# Fitting an antibody to a PemK/MazF family toxin

A surface that mixes hydrophobic side chains, charged groups and exposed backbone poses a chemical problem: a binder must cover the greasy parts while repaying the polar ones for the water they lose. Here that surface belongs to a type II toxin-antitoxin system PemK/MazF family toxin from Bacilli, and the binder is an antibody Fv. All structures and binding outcomes are computational estimates, and none has been measured.

Target: MKVSKGEVFNCVIGENLGHEQCDTRPVVVISSSFINCRTSTILVAPLSTNVVKKTIIKNGREREVLRFSTQVLLRPNEYNFLSAESVVKLDQLKTVSKDRLLAKLGNLDISTIKFLDKKICQYLDIE

Starting Fv: VH: QVQLVQSGAEVKKPGSSVKVSCKASGYTSDRAIVSWVRQAPGQGLEWIGGILIIADLINYNAKFQGRVTITVDKSTTTAYMELSSLRSEDTAVYFCARIEYGEEREENEVWGQGTTVTVSS VL: DIQMTQSPSSLSASVGDRVTITCKASQSIMFNLAWYQQKPGKAPKFLIYAISNRASGVPDRFSGSGSGTDFTLTISSLQPEDFATYFCQQLSKSPWTFGQGTKLEIK

This is the structural model for those sequences.
Amino acid sequence: MKVSKGEVFNCVIGENLGHEQCDTRPVVVISSSFINCRTSTILVAPLSTNVVKKTIIKNGREREVLRFSTQVLLRPNEYNFLSAESVVKLDQLKTVSKDRLLAKLGNLDISTIKFLDKKICQYLDIE
Amino acid sequence: QVQLVQSGAEVKKPGSSVKVSCKASGYTSDRAIVSWVRQAPGQGLEWIGGILIIADLINYNAKFQGRVTITVDKSTTTAYMELSSLRSEDTAVYFCARIEYGEEREENEVWGQGTTVTVSS
Amino acid sequence: DIQMTQSPSSLSASVGDRVTITCKASQSIMFNLAWYQQKPGKAPKFLIYAISNRASGVPDRFSGSGSGTDFTLTISSLQPEDFATYFCQQLSKSPWTFGQGTKLEIK
């Protein structure tokens, strides 16, 4: 199975052992195609429809932004596989086996992928 | 087309076990989940558990944890559900359902015909 | 566990009517919501997956919509063969719970 950076898959997340609850949710592939083709596992970030916003004041005006700086907003008018506003949760990066990947849902565009990378670098304190 | 054929009806005594089989015939996908669902007489649908076949990942409804075992024989494309320590409340029709994932956003789901399990003394 | 609550529990409608059945989740589910039709003595039939996608062979009069916790199955022009019980199911978090069902009776 070929898996590329920026692809979105429905995915089984979590452990069955010890009666841990398993989730099935969309994930964005974060790891590069070079790594993905050489390993059985990949790095992913989960999507969530639990979108939390806050109001800030910038230049004397109120603005609505995501509450968590480790999240990236995706809108359904930009991605037809989304039924609602969603966030990519970069504070929940996880390594998963490719065998956990179910249906491919779509692709993020290149500008969104670059923005995810920038956010990951900020999260990891890398220039 | 995938078709699912389940084993025949069973009458069991309380405290015994039952093992229901679910054989897939026709072309099958590598990426499939088999779910087990039961329906007591006049009642709704209750999910028992499921298995992601390629990864051998099994999930059970906590209600049945410790009493249920789900297995797959990949050589015969047959899934099994074994329920132990049977009680009268376990009297139901037991269904298997197979979800297959195709290319880009395709899903297909088929159900077996059901297996009636009657638990009576 | 995520509880799925369907409304109404039963309804009667005439051929040609537009019918709406709702399903409410006790917490947000994302994409993994399915709808099933079940006729007496039969296995459930797969209708809708991922909220809004019709399964192969399902007539265009069936449609699904919704997001977050609130989901709807719509039959745009009811036919005599649509007499059945309808179930929603979430496949997001284990256990993959069903709604209690909605019995649709044709007048």

H: and L: mark the antibody's heavy and light chains, and unprefixed residues belong to the target. Numbering is sequential along each chain. Each step modifies the baseline, the best design so far.

Step 1. For H:E100->D/H:Y101->F/L:L91->R, predicted binding improves, and all three replacements enter the baseline. In CDR-H3, the ring at H:101 loses its hydroxyl but still rests against L102 and A103. Neither acid at H:100 holds a steady contact, and L:91 only grazes T24 before and after. The contacts do not explain the gain.

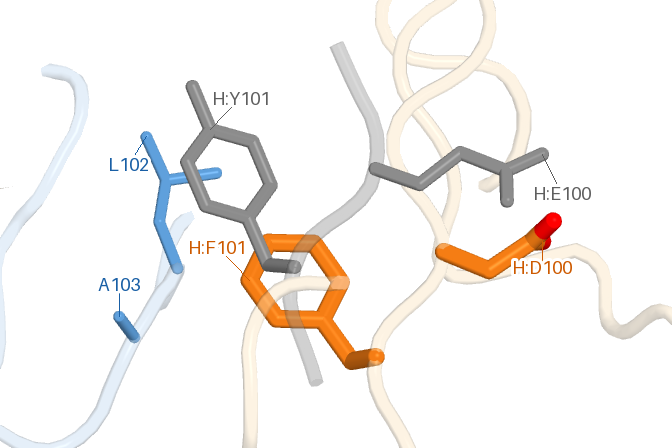
H:Y101->F and H:E100->D with L102 and A103; close-ups show old side chains in gray, new ones in orange and target residues in blue. Dashes in these pictures mark polar contacts in a single prediction; a bond that most other predictions lack is treated as absent in the text.

Step 2. With L:S92->T, modelled affinity is flat, so serine stays. This CDR-L3 position hydrogen-bonds to T24 backbone to backbone, which plausibly makes an extra methyl group unimportant.

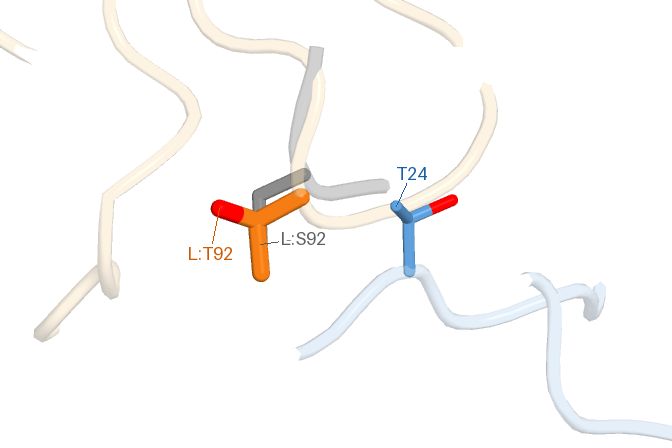
L:S92->T beside T24.

Step 3. The binder with H:A55->F is predicted to be far weaker and is dropped. The CDR-H2 alanine sits against D99 in a target helix, whereas the variant cannot be placed reliably. A ring probably needs more room than this spot offers.

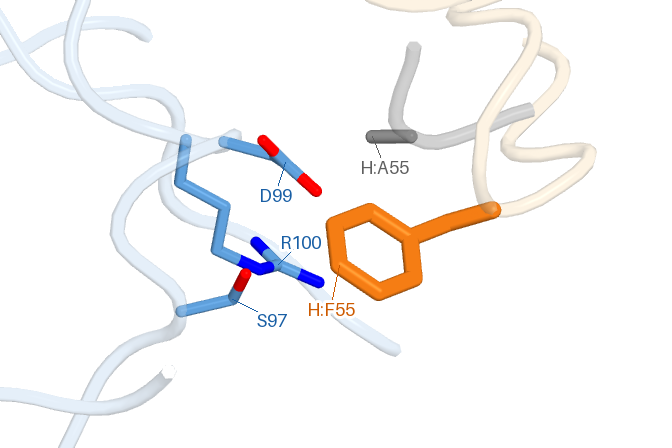
H:A55->F with S97, D99 and R100.

Step 4. My read on H:I54->T is a loss in predicted affinity, so isoleucine remains. Threonine trades packing against D99 for a hydrogen bond to its backbone, which apparently does not repay the lost nonpolar contact.

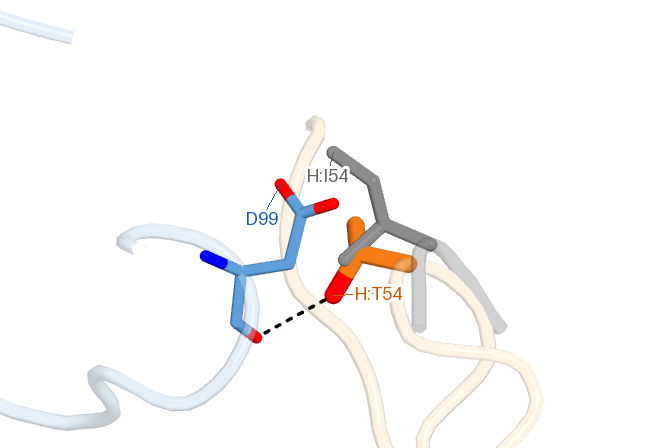
H:I54->T beside D99.

Step 5. For H:R31->W/L:K93->M, computed binding weakens sharply, and both are discarded. The CDR-H1 arginine lies against M1 and the CDR-L3 lysine against D23, but the variant has no dependable docking geometry. Added bulk or the loss of either positive charge could be responsible.

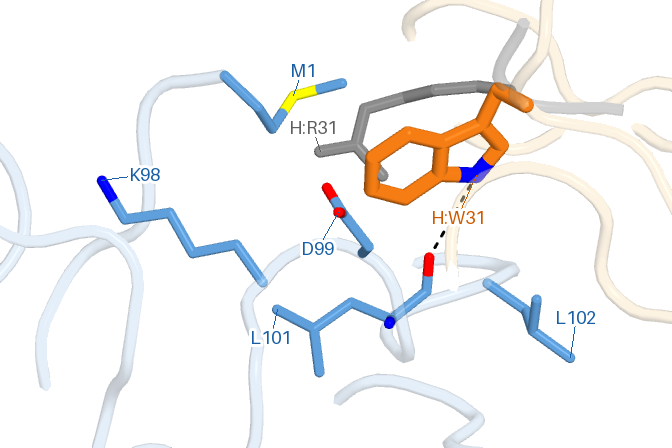
H:R31->W with M1, K98, D99, L101 and L102.

Step 6. With H:N59->S, expected affinity stays level, and the baseline stands. Asparagine brushes N16 and C22, while serine hydrogen-bonds to the E20 backbone. An exposed hydrogen bond competes with water, which may be why it adds little.

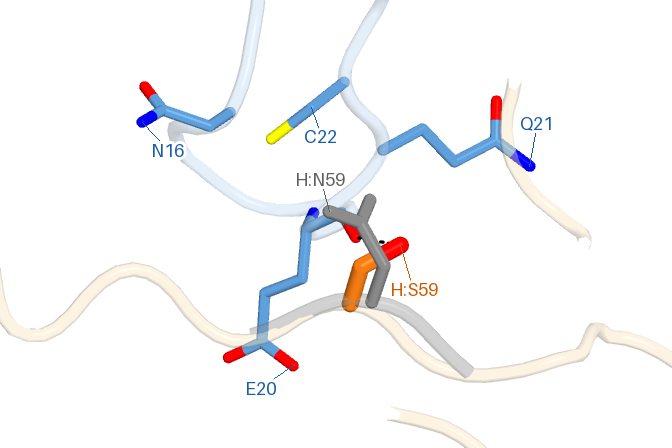
H:N59->S with N16, E20, Q21 and C22.

Step 7. The binder with L:M30->F/L:S94->T is a stronger predicted hit and becomes the baseline. In CDR-L1, phenylalanine keeps methionine's contacts with P26, S48 and T49 and adds R25 and L47. In CDR-L3, a glancing contact with C22 becomes hydrogen bonding to Q21 and the C22 backbone. Broader packing and better polar pairing could both help, and this step cannot separate them.

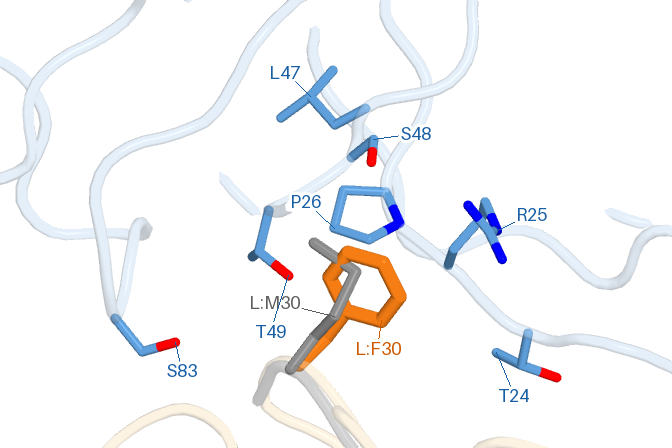
L:M30->F with R25, P26, L47, S48 and T49.

Step 8. I read H:N59->G/H:R105->N as a loss in modelled affinity, and neither is kept. Glycine gives up the contacts that asparagine now makes with E20 and C22. At H:105, the backbone bond to K104 survives, but arginine's contacts with N80, F81 and L105 disappear. Either shortening could explain the decline.

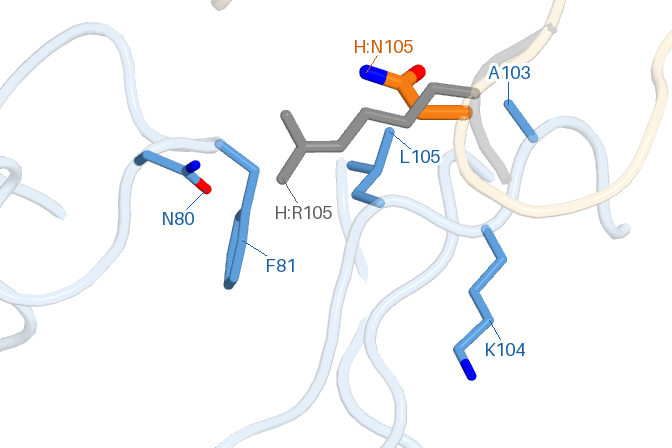
H:R105->N with N80, F81, K104 and L105.

Step 9. For H:F101->Y/L:K93->R/L:T94->S, predicted binding is essentially unchanged, so the baseline holds. Either ring covers L102. At L:93, packing against Q21 gives way to a salt bridge with D23, although arginine also approaches the like charge of R25. Serine retains only the backbone pairing with C22. These effects may cancel, or each may be small.

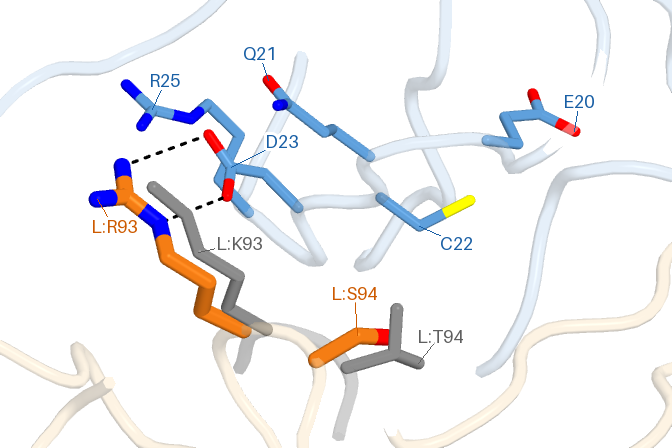
L:T94->S and L:K93->R with Q21, C22, D23 and R25.

Step 10. With H:R105->L/L:F30->M, computed affinity goes down, and the pair is dropped. Leucine still touches L105 but loses F81 and arginine's hydrogen bonds. Methionine lets go of R25 and L47. Both patches thin out, so neither replacement takes the blame alone.

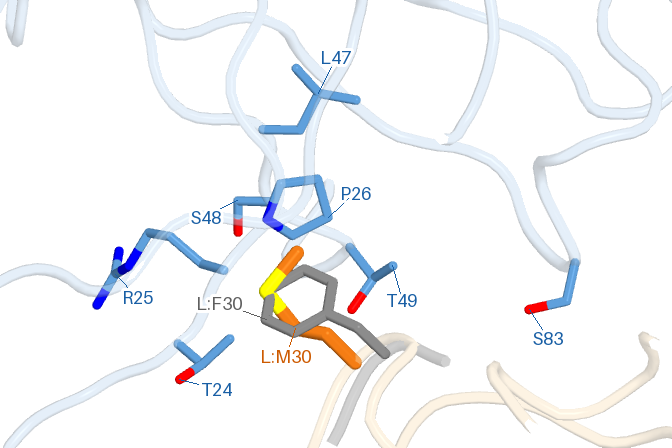
L:F30->M with R25, P26, L47, S48 and T49.

Step 11. The binder with H:R31->F/L:S28->R is expected to be much weaker and is set aside. In the baseline, H:R31 touches M1 and hydrogen-bonds to the backbones of K98, D99 and L101, while L:S28 bonds to T49. The variant finds no convincing placement. A phenyl ring cannot supply arginine's hydrogen bonds, though a larger residue at L:28 may also interfere.

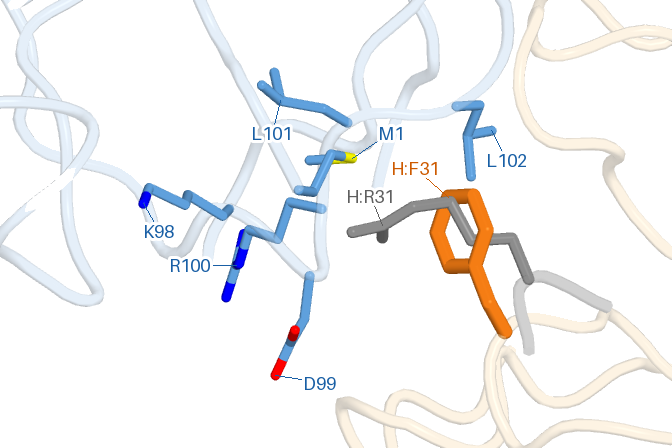
H:R31->F with M1, K98, D99 and L101.

Step 12. My read on L:R91->S is no real difference in predicted affinity, and arginine stays. Both residues merely skim T24, suggesting that this side chain contributes little directly.

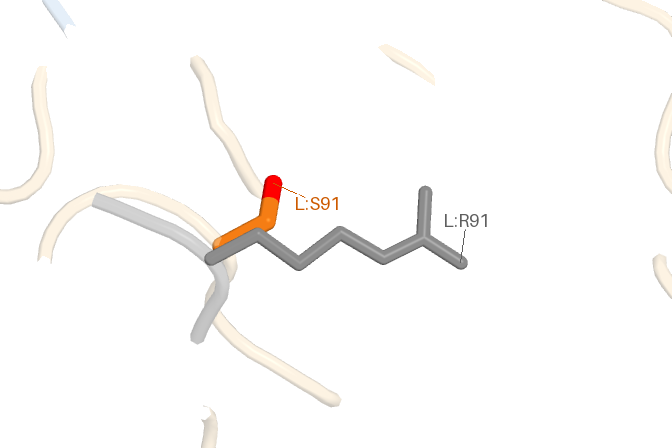
L:R91->S, with no target residue near enough to draw.

Step 13. For L:S28->H/L:R91->S, modelled binding is about unchanged, and neither is adopted. Histidine preserves the hydrogen bond to T49 and adds packing there, while L:91 remains peripheral. Lost contacts elsewhere, L:F30 with S48 and H:L57 with C22, may offset any benefit.

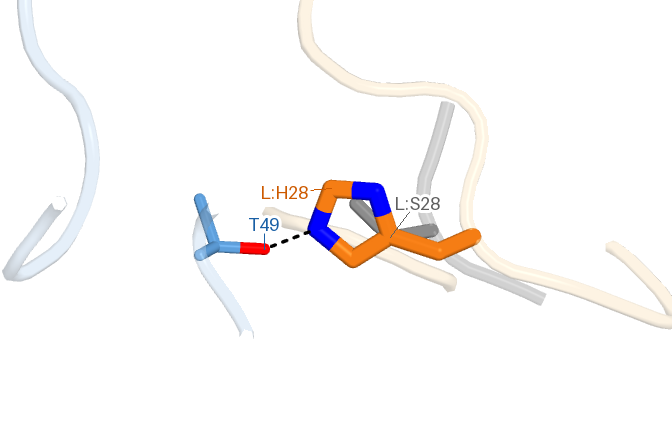
L:S28->H beside T49.

Step 14. With L:F31->Q, predicted affinity rises greatly, giving a new baseline. Phenylalanine lies along the loop of F81, L82 and S83, whereas glutamine hydrogen-bonds to N10 and rests against L105. Framework residue L:G68 also gains a backbone bond with S83, and H:F101 regains A103. The slimmer, polar side chain may both satisfy N10 and let the light chain settle closer.

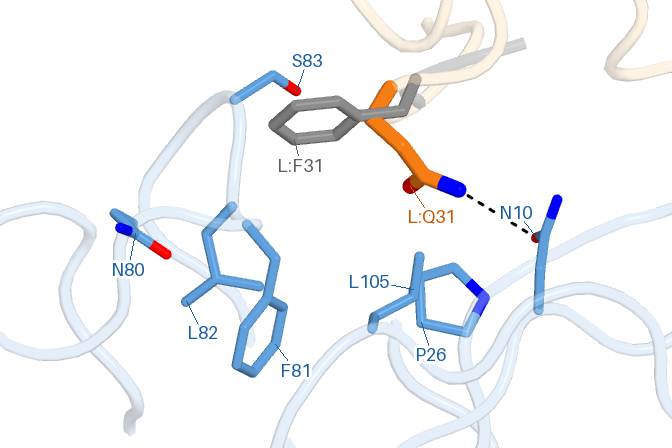
L:F31->Q with N10, F81, L82, S83 and L105.

Step 15. The binder with L:F30->M is a far weaker hit in the prediction, so phenylalanine stays. That residue spans R25, P26 and L47 to T49, and its backbone bonds to S83. The methionine variant cannot be docked with confidence. This isolates the ring's value, but earlier designs do dock with methionine, so the dependence may be greater beside L:Q31.

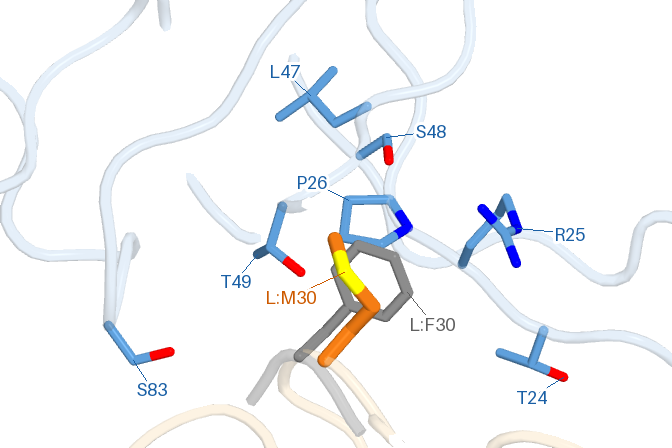
L:F30->M with R25, P26, L47, T49 and S83.

Step 16. I read H:F101->Y/L:T94->S as making little difference to computed affinity, and the baseline is retained. Both rings cover L102 and A103. Serine loses threonine's additional hydrogen bonds but keeps the backbone pairing with C22, which may be enough.

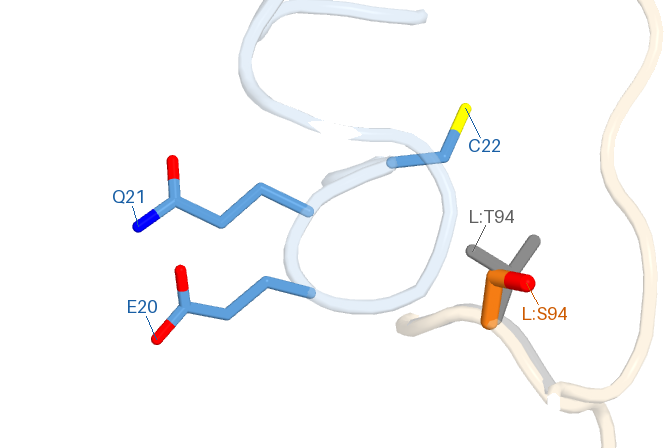
L:T94->S with E20, Q21 and C22.

Step 17. For H:I54->R/L:F30->K, predicted binding weakens greatly, and both are rejected. Arginine keeps the contact with D99 and adds a salt bridge, but lysine leaves the P26 patch and scarcely reaches E20. The antibody shifts, separating H:I33 from L102 and breaking the salt bridge from H:E104 to K104. Losing the ring is a likely cause, although arginine may contribute.

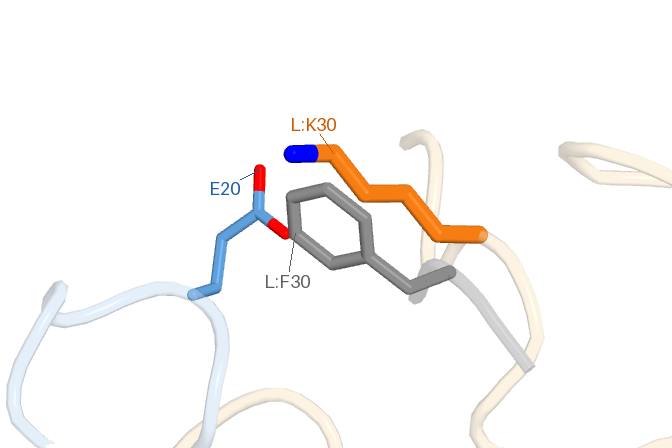
L:F30->K with E20, the old binder overlaid on the new pose.

The best design is the baseline from step 14, predicted to bind far better than the start, with a confidently modelled interface. It carries H:E100->D/H:Y101->F/L:M30->F/L:F31->Q/L:L91->R/L:S94->T.

Final Fv: VH: QVQLVQSGAEVKKPGSSVKVSCKASGYTSDRAIVSWVRQAPGQGLEWIGGILIIADLINYNAKFQGRVTITVDKSTTTAYMELSSLRSEDTAVYFCARIDFGEEREENEVWGQGTTVTVSS VL: DIQMTQSPSSLSASVGDRVTITCKASQSIFQNLAWYQQKPGKAPKFLIYAISNRASGVPDRFSGSGSGTDFTLTISSLQPEDFATYFCQQRSKTPWTFGQGTKLEIK

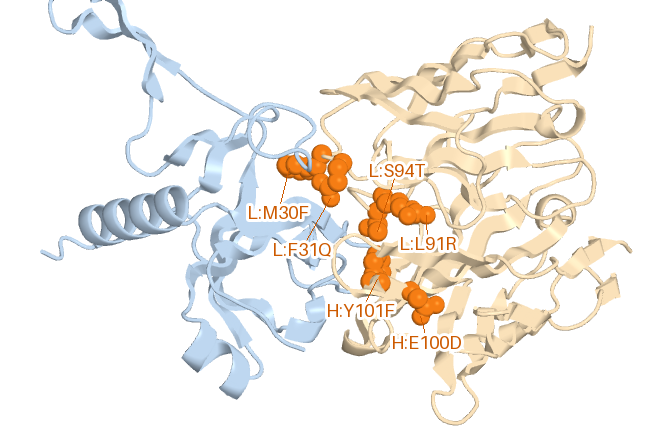
The final complex, with the target pale blue, the binder pale orange and side chains that differ from the start as orange spheres.

The predictions most clearly favor a pair in CDR-L1: phenylalanine at L:30, covering the patch around P26 and L47, and glutamine at L:31, offering an amide to N10. Against D99, they favor nonpolar isoleucine at H:54 and small alanine at H:55. They also support long hydrogen-bond donors, the arginines at H:31 and H:105, although these are only ever replaced alongside another residue.

Other positions look more permissive. Either phenylalanine or tyrosine at H:101 covers L102, and either serine or threonine at L:92 and L:94 preserves backbone pairing with T24 and C22. The changes to avoid, by these predictions, are a bulky ring at H:55, a small polar residue at H:54, a flexible or charged substitute at L:30 and, less certainly, aromatics at H:31 or shorter side chains at H:105. An added hydrogen bond or salt bridge does not by itself promise better predicted binding, so check what packing is lost along with it.